Scientist: The target is the thiamine biosynthesis protein ThiS from Bacteroidales: MNIKVNNKEMIVPEGSSLSQLSQTLNLPEKGVAIAVNNQMIPRQNWLDKKLAENDQIVVIKAACGG

The starting antibody Fv, numbered sequentially along its heavy (HC) and light (LC) chains, is: VH: QVQLQESGPGLVKPSETLSLTCTVSGGSITNFRYLWGWIRQPPGKGLEWIGSIFVVDPTSYNPSLKSRVTISVDTSKNQFSLKMNSMTAADTAVYYCARADFLITDNLDEGNPTYFAYWGQGTLVTVSS VL: QSALTQPPSVSGAPGQRVAISCTGSSANGGGLGDVHWYQQLPRTAPKLLIYGSSKRASGVPDRFSGSQSGTSASLVITGLQPEDEADYFCQSDDIRLKATVFGTGTKVTVL

This is the structural model for those sequences.
Amino acid sequence: MNIKVNNKEMIVPEGSSLSQLSQTLNLPEKGVAIAVNNQMIPRQNWLDKKLAENDQIVVIKAACGG
Amino acid sequence: QVQLQESGPGLVKPSETLSLTCTVSGGSITNFRYLWGWIRQPPGKGLEWIGSIFVVDPTSYNPSLKSRVTISVDTSKNQFSLKMNSMTAADTAVYYCARADFLITDNLDEGNPTYFAYWGQGTLVTVSS
Amino acid sequence: QSALTQPPSVSGAPGQRVAISCTGSSANGGGLGDVHWYQQLPRTAPKLLIYGSSKRASGVPDRFSGSQSGTSASLVITGLQPEDEADYFCQSDDIRLKATVFGTGTKVTVL
């Protein structure tokens, strides 16, 4: 299925969770926030958050410098 | 619309600790889209970043100040604060709090750059006996 | 932390074009990250003008423009107006230092 991550198109397996996406993107354990369709999803909910076709995902990773 | 206001003493004795608070209105300091920063400007001189705090950790500090600076949040009051130890005359400056916004890019490896979209009016802190 | 280098001052007559450079001290193979620009009118807080090297903040006139190439960025003011007399600062993130760095500042004088 097709999704967007920071406005870049990406194909993931159907039924993928936000937790699976975070592993694919190799995101660190700290300093990361993710929103799906403008709604922040807390890290404890990533495992249960299922992605849908054309979801708009914003990943913010702190650069530790501003 | 968001507004920021610095508060704290205008005069600090040498070797004492500066304590400043920034009160945020018109928006939540827990909003994951923003960092909250402290910047200072000695009279007639340029801007120096002190540090920024992100709600999902970590806090970042200017390496030259890190040993004596602490930034903290009080989410119940929608405030963030600066403590700076061991003040000297060289620390006399206008102190600003500011909201930093992330520049969203498709480059996830380097992290998102930040820019300071909204600033408080500033508060002068003089270090003098 | 090192400051980004800017000229101390530039000047122009009303209607003229001025340009302000911002250069980073990039060690061996490093480039200047995205550059942001601020205007500081006398006795006021800085105000965002340009972010992401070239994007104008809301309400900023299109006579202000930003660009970036290699280790250098530039703020250009065309059609210079008396109200543009101010200090201008660039800012970027230094990923290696994990720090935000401001430029040394440029005073724009309108003749």

Colleague: None of these binders has been made or assayed, so every structure and binding effect is a prediction.

Scientist: What happens in the first trial, HC p.Asn112Tyr with HC p.Thr114Asp?

Colleague: It ranks far lower, so the starting design remains the reference. HC Asn112, in CDR-H3, hydrogen-bonds to the backbone of target Lys61, while HC Thr114 has no stable contact. The variant cannot be placed reliably. Tyrosine may be too bulky against that backbone, though the added charge could also matter.

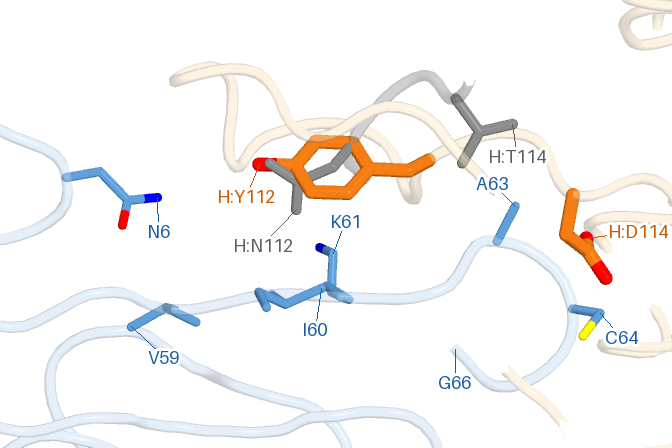
HC p.Asn112Tyr and p.Thr114Asp near target Val59, Ile60 and Lys61, with old side chains gray, new ones orange and target residues blue. Throughout, dashed lines are the polar contacts of just the one model drawn; only those that persist from model to model count as bonds in the text.

Scientist: And HC p.Val56Tyr with LC p.Ala99Tyr?

Colleague: The ranking is about level, and neither is kept. In CDR-H2, HC Tyr56 trades valine's light contacts for a firmer one with target Met40. LC Tyr99, like alanine, only grazes target Cys64. Elsewhere, HC Leu108 shifts and HC Asp109 loses a hydrogen bond, perhaps offsetting any gain.

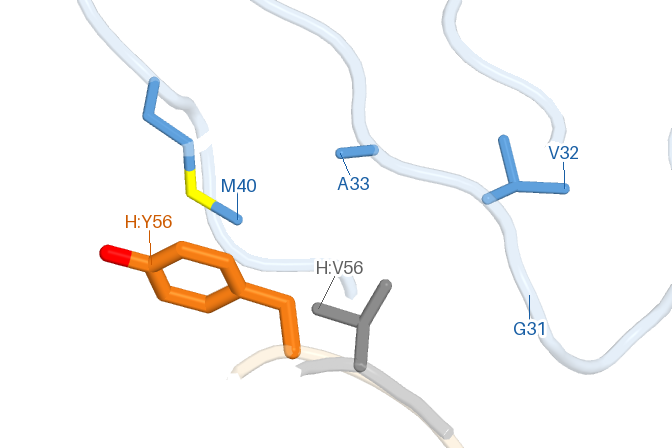
HC p.Val56Tyr beside target Gly31, Val32, Ala33 and Met40.

Scientist: What about HC p.Phe32Arg, p.Pro58Gln, p.Ile104Leu and p.Thr105Leu together?

Colleague: The set is computed to be unfavorable, with an uncertain binding arrangement. HC Phe32, in CDR-H1, covers target Ala33, Ala35, Met40 and Ile60, a nonpolar patch that would suit arginine poorly. But HC Ile104 and Thr105 both engage target Asn6, and HC Pro58 skims target Gly31, so the cause is unresolved.

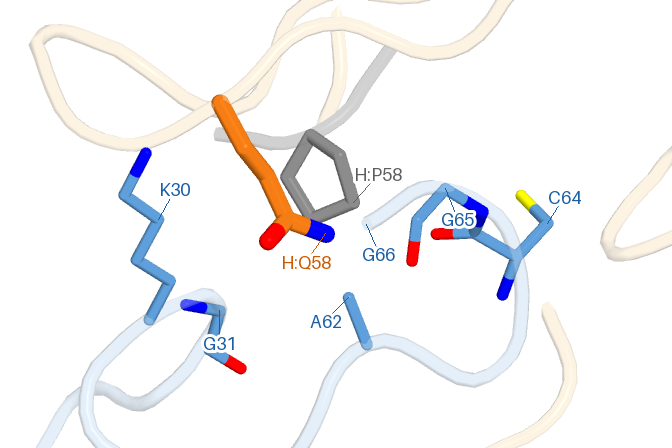
HC p.Pro58Gln near target Lys30, Gly31 and Cys64.

Scientist: How do HC p.Asp106Gln, p.Leu108Tyr and p.Asn112Lys fare with LC p.Thr100Asn?

Colleague: They rank lower, and no dependable complex emerges. The HC substitutions alter residues that meet target Lys8, Leu25, Val59 and Lys61, whereas LC Thr100 has no consistent contact. A new lysine near target Lys61 might be repelled, but nothing isolates that effect.

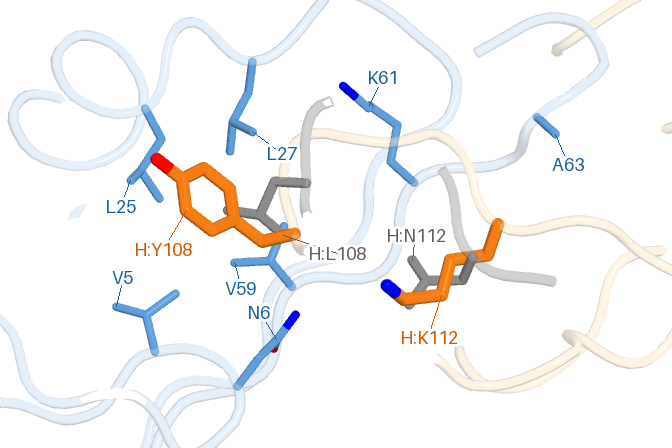
HC p.Leu108Tyr and p.Asn112Lys near target Leu25, Val59 and Lys61.

Scientist: Next is HC p.Asp57Tyr with HC p.Thr114Ile.

Colleague: That is computed to be neutral, so the reference stands. HC Asp57 bonds to target Gly31 backbone to backbone. Tyrosine still hydrogen-bonds to that glycine and also rests against it, while HC Ile114 stays out of contact.

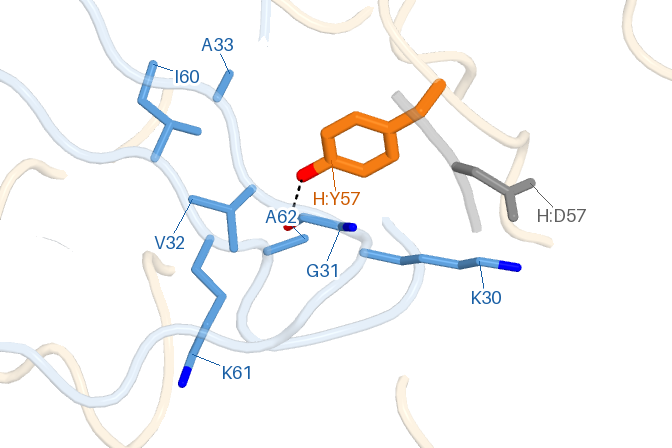
HC p.Asp57Tyr near target Lys30, Gly31 and Val32.

Scientist: What do HC p.Phe54Asn and p.Val56Gly do?

Colleague: The pair is computed to be strongly unfavorable. Both original residues lie lightly over the target surface around Gly31 and Ala33, and the variant has no trustworthy placement. Even loose hydrophobic cover may matter here, or these side chains may support the shape of CDR-H2.

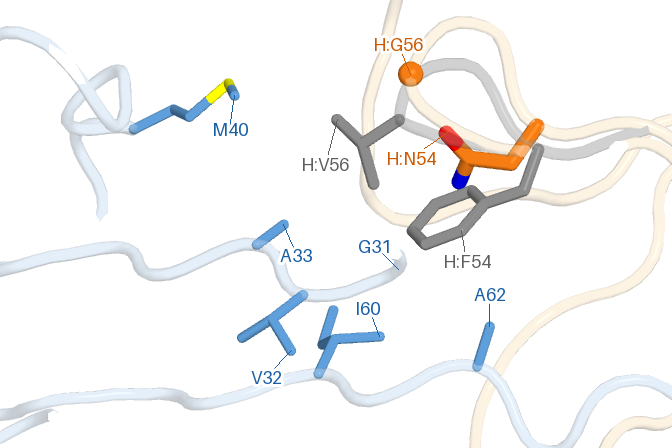
HC p.Phe54Asn and p.Val56Gly, overlaid on the earlier design's pose, near target Gly31, Ala33 and Ile60.

Scientist: And HC p.Phe54Trp with HC p.Leu108Trp?

Colleague: This ranks higher and becomes the reference. Where phenylalanine made glancing contacts, HC Trp54 lies against target Gly31, Val32, Ala33, Ile60 and Ala62. Small target side chains plausibly leave room for its broad ring. HC Trp108 reaches target Val5, Asn6, Leu25 and Leu27, but gives up leucine's backbone bond to Lys61. Either tryptophan could supply the gain.

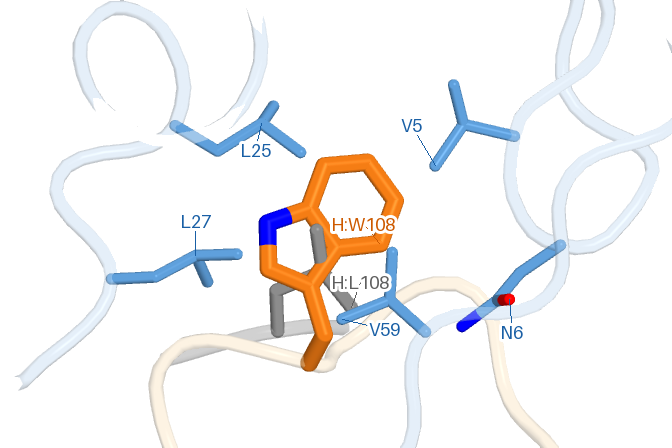
HC p.Leu108Trp among target Val5, Asn6, Leu25, Leu27 and Val59.

Scientist: What follows from HC p.Glu110Pro with LC p.Thr100Tyr?

Colleague: The combination is computed to be favorable, and both carry forward. HC Glu110 only brushed target Lys61, whereas proline's backbone hydrogen-bonds to it as HC Asp109 loses its own bond. In CDR-L3, LC Tyr100 turns a marginal contact with target Cys64 into close packing. A stiffer loop and better cover of the cysteine may both help.

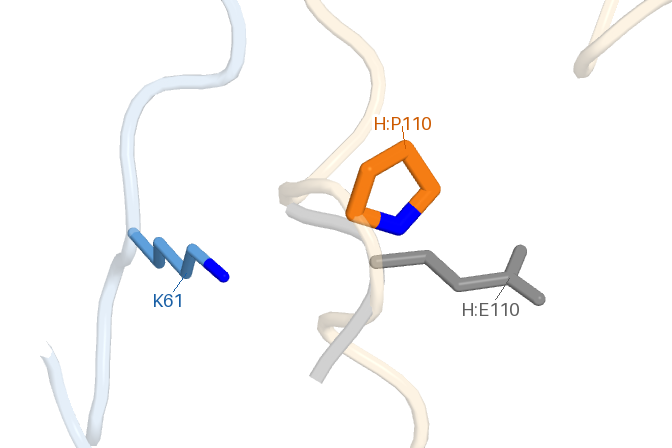
HC p.Glu110Pro beside target Lys61.

Scientist: How about HC p.Asp57Tyr again, now with HC p.Phe102Lys?

Colleague: It falls far lower in the ranking, without a credible docked structure. Tyrosine at HC 57 was tolerated earlier, so suspicion falls on HC Lys102. It puts a charge where phenylalanine sat against the nonpolar target residues Ile60 and Ala62.

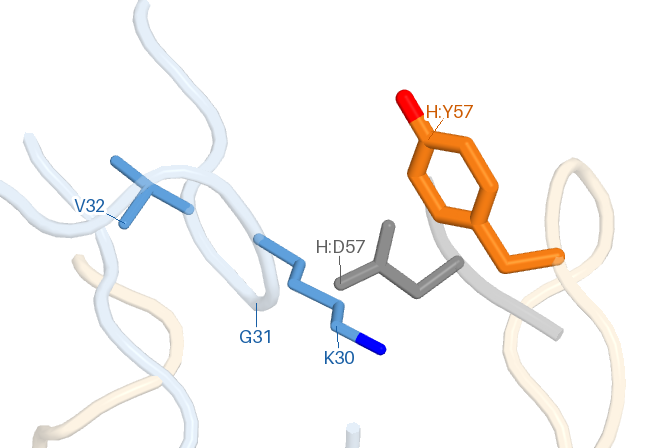
HC p.Asp57Tyr, overlaid on the earlier design's pose, near target Lys30, Gly31 and Val32.

Scientist: And HC p.Trp54Met with LC p.Ala99Trp?

Colleague: These are computed to be highly unfavorable, and the binding geometry is unresolved. Flexible methionine probably cannot replace tryptophan's flat cover of target Gly31 through Ala33. LC Ala99 only skims target Cys64 and tolerated tyrosine, though tryptophan might still crowd it.

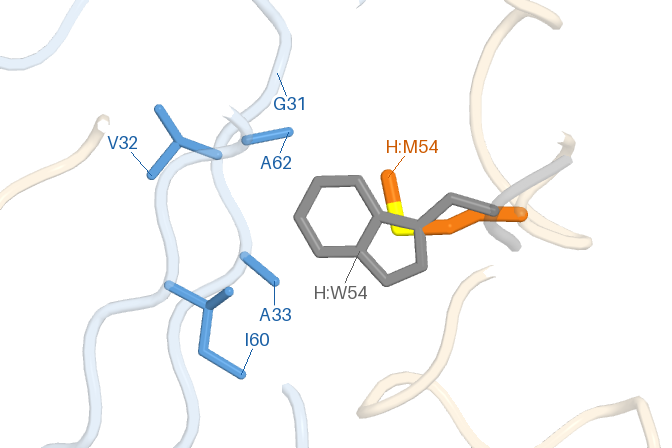
HC p.Trp54Met, overlaid on the earlier design's pose, near target Gly31, Ala33, Ile60 and Ala62.

Scientist: What of HC p.Arg33Ile with HC p.Ser60Gly?

Colleague: The design ranks lower. HC Ile33 settles against target Ile60, replacing arginine's faint contacts with Asn38, Val58 and Ile60. HC Gly60 loses serine's slight touch on target Cys64 but still grazes Gly65. These contacts do not readily explain the drop.

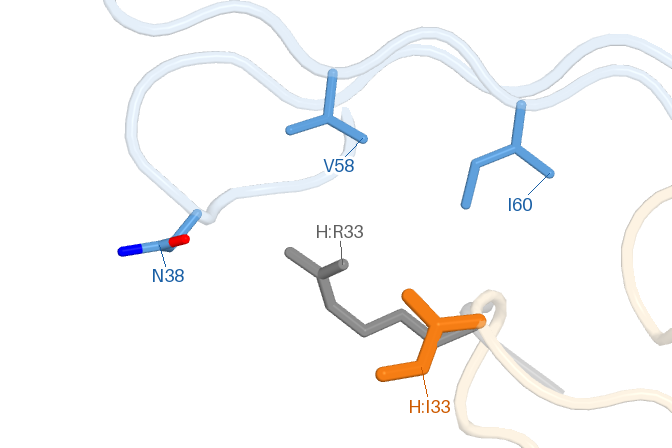
HC p.Arg33Ile near target Asn38, Val58 and Ile60.

Scientist: Then HC p.Ile104Ser with HC p.Asp106Gly?

Colleague: They are computed to be unfavorable. HC Ile104 nestles against target Asn6, Val58 and Ile60, and serine holds none of these contacts. HC Gly106 loses aspartate's packing and salt bridge with target Lys8, and HC Thr105 loses its backbone bond to Asn6. This stretch of CDR-H3 seems to lose its grip.

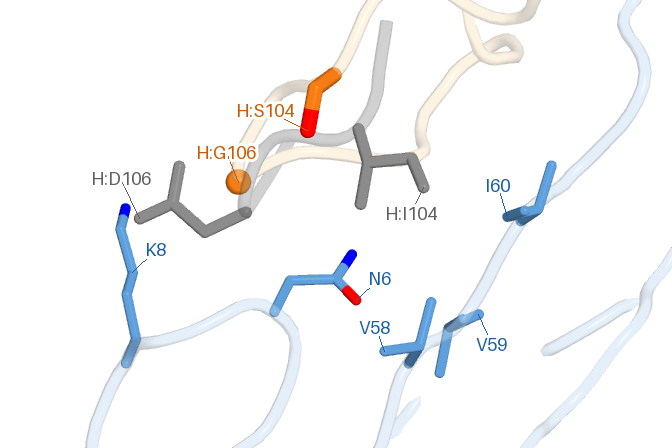
HC p.Ile104Ser and p.Asp106Gly near target Asn6, Lys8, Val58 and Ile60.

Scientist: What happens with HC p.Asp106Glu and p.Pro110Gly?

Colleague: The rank is essentially unchanged, and the reference stays. HC Glu106 still leans on target Lys8 without the salt bridge, suggesting that the bridge is dispensable. HC Gly110 loses the backbone bond to target Lys61, but HC Asp109 regains one, which may compensate.

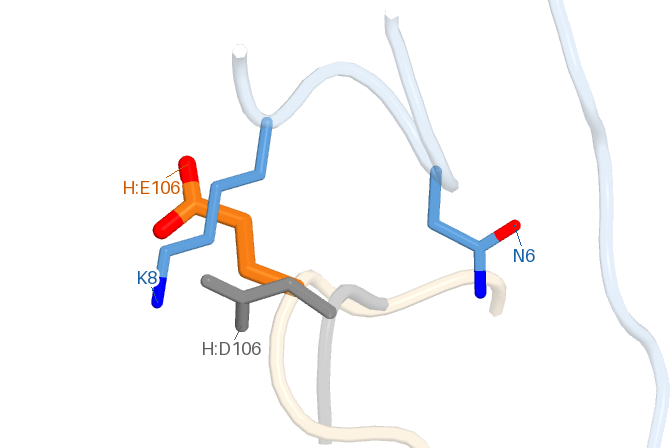
HC p.Asp106Glu beside target Asn6 and Lys8.

Scientist: And HC p.Asp57Ser with HC p.Phe102Leu?

Colleague: That ranks much lower, with no reliable fit to the target. Leucine is hydrophobic, so target Ile60 and Ala62 may need phenylalanine's size and flat shape as well. Serine could also disturb the bond from HC 57 to target Gly31.

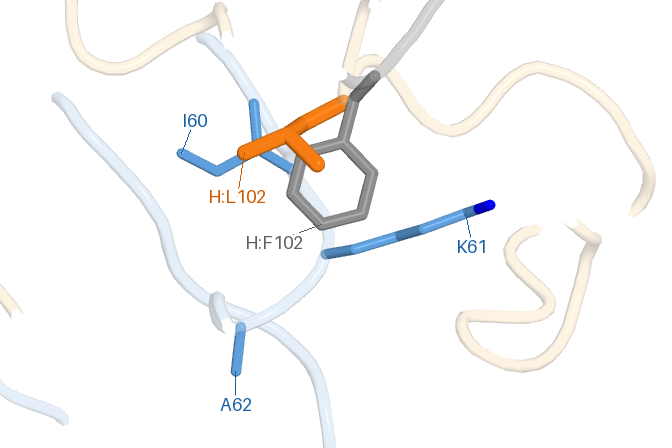
HC p.Phe102Leu near target Ile60, Lys61 and Ala62.

Scientist: What about HC p.Pro58Gly, p.Ser60Asn and p.Asp106Pro with LC p.Arg96Ser?

Colleague: Together they rank higher and form the new reference. HC Pro106 keeps the packing against target Lys8 without a salt bridge, and HC Asn60, like serine, lightly meets Cys64 and Gly65. HC 58 and LC 96 lack stable contacts before and after. HC Asp57 gains a bond to the backbone of target Gly66, perhaps through altered loop shape, but no single substitution can be credited.

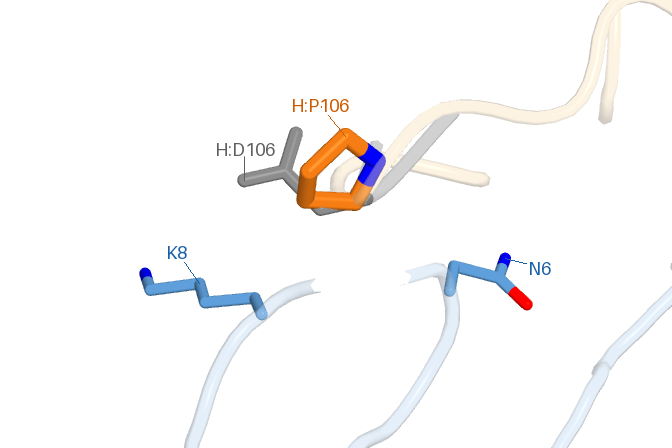
HC p.Asp106Pro beside target Asn6 and Lys8.

Scientist: How does HC p.Trp108Leu do with HC p.Thr114Ala?

Colleague: The pair is computed to be favorable and is carried forward. The restored HC Leu108 gives up target Val5, Asn6, Leu25 and Leu27, keeps Val59 and Lys61, and recovers its backbone bond to Lys61. HC Asn112 adds a backbone bond with target Ala63, which LC Asp93 stops contacting. HC 114 remains out of contact. Close backbone pairing may be worth more here than tryptophan's reach.

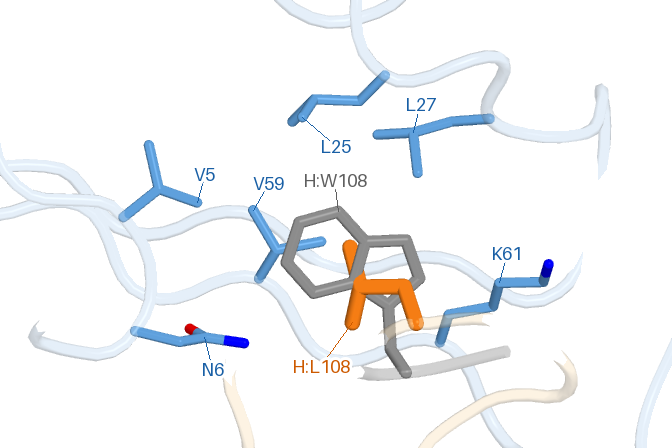
HC p.Trp108Leu among target Val5, Leu25, Leu27, Val59 and Lys61.

Scientist: And HC p.Asn60Ile and p.Asn112Phe with LC p.Ile95Leu and p.Lys98Leu?

Colleague: This set ranks lower. In the reference, HC Asn60 bonds to the backbone of target Cys64, and HC Asn112 to that of Lys61 and Ala63. Their replacements offer only nonpolar contact, with target Ala63 and, for phenylalanine, Ala62. LC Leu95 loses target Ala63, and LC Leu98 merely grazes Cys64. Hydrogen bonds gained by HC Arg33 and Asp109 come with losses at HC Asp57 and Pro110. The target's exposed backbone probably prefers polar partners.

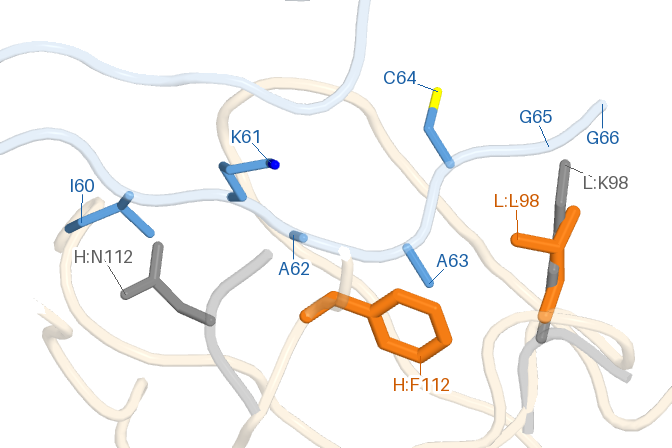
HC p.Asn112Phe and LC p.Lys98Leu along target Lys61 through Gly66.

Scientist: What about HC p.Asn60Glu with LC p.Tyr100Asn?

Colleague: They are computed to be unfavorable. HC Glu60 touches target Gly65 but loses the bond to Cys64, possibly because its side chain cannot donate a hydrogen bond as asparagine's can. LC Asn100 scarcely reaches the cysteine that tyrosine covered. HC Asp57 also loses its bond to target Gly66, and HC Pro110 its bond to Lys61.

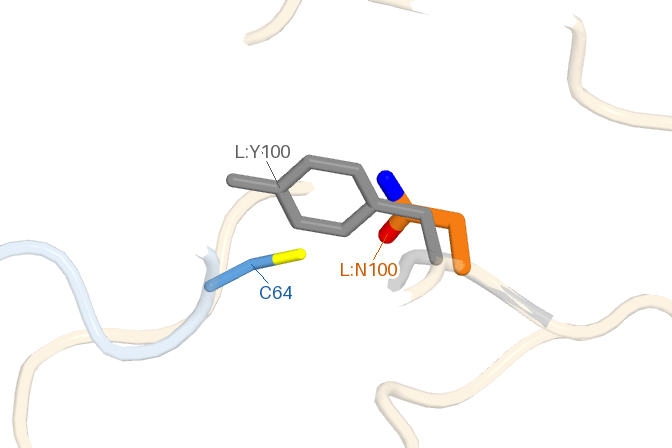
LC p.Tyr100Asn beside target Cys64.

Scientist: Which design comes out best overall?

Colleague: The reference established by HC p.Trp108Leu and p.Thr114Ala, which ranks far higher than the start and has a confidently predicted interface. Its net changes are HC p.Phe54Trp, p.Pro58Gly, p.Ser60Asn, p.Asp106Pro, p.Glu110Pro and p.Thr114Ala, with LC p.Arg96Ser and p.Thr100Tyr.

Its sequence is: VH: QVQLQESGPGLVKPSETLSLTCTVSGGSITNFRYLWGWIRQPPGKGLEWIGSIWVVDGTNYNPSLKSRVTISVDTSKNQFSLKMNSMTAADTAVYYCARADFLITPNLDPGNPAYFAYWGQGTLVTVSS VL: QSALTQPPSVSGAPGQRVAISCTGSSANGGGLGDVHWYQQLPRTAPKLLIYGSSKRASGVPDRFSGSQSGTSASLVITGLQPEDEADYFCQSDDISLKAYVFGTGTKVTVL

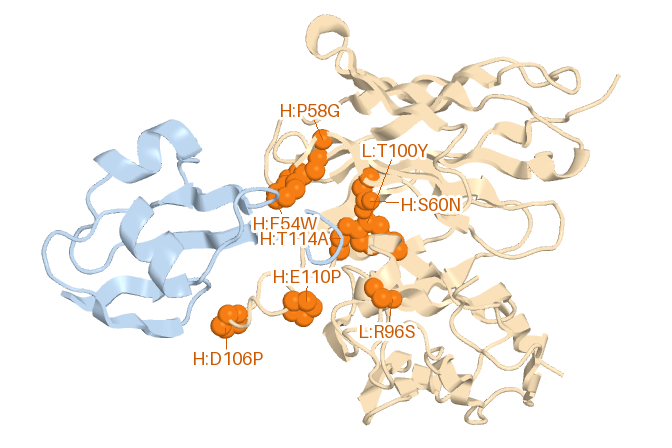
The whole final complex, with the target pale blue, the binder pale orange and side chains that differ from the start as orange spheres.

Scientist: So what does this target want from a binder?

Colleague: The predictions favor aromatic cover of the nonpolar target surface around Ala33, Met40, Ile60 and Ala62, supplied by HC Phe32, Trp54 and Phe102. Aliphatic HC Val56, Ile104 and Leu108 add contact with target Val32, Val58 and Val59, respectively.

They also favor hydrogen bonds along the target's last strand and tail: HC Leu108, Pro110 and Asn112 to Lys61, HC Asn60 to Cys64, and HC Asp57 to Gly66. LC Ile95 and Tyr100 add nonpolar cover at target Ala63 and Cys64. HC 106 appears to need contact with target Lys8 more than a negative charge.

Although the substitutions all come in groups, the predictions argue against shrinking or charging the aromatic residues, trimming HC Ile104 to a small polar residue, or replacing HC Asn60 and Asn112 with side chains that sacrifice their hydrogen bonds.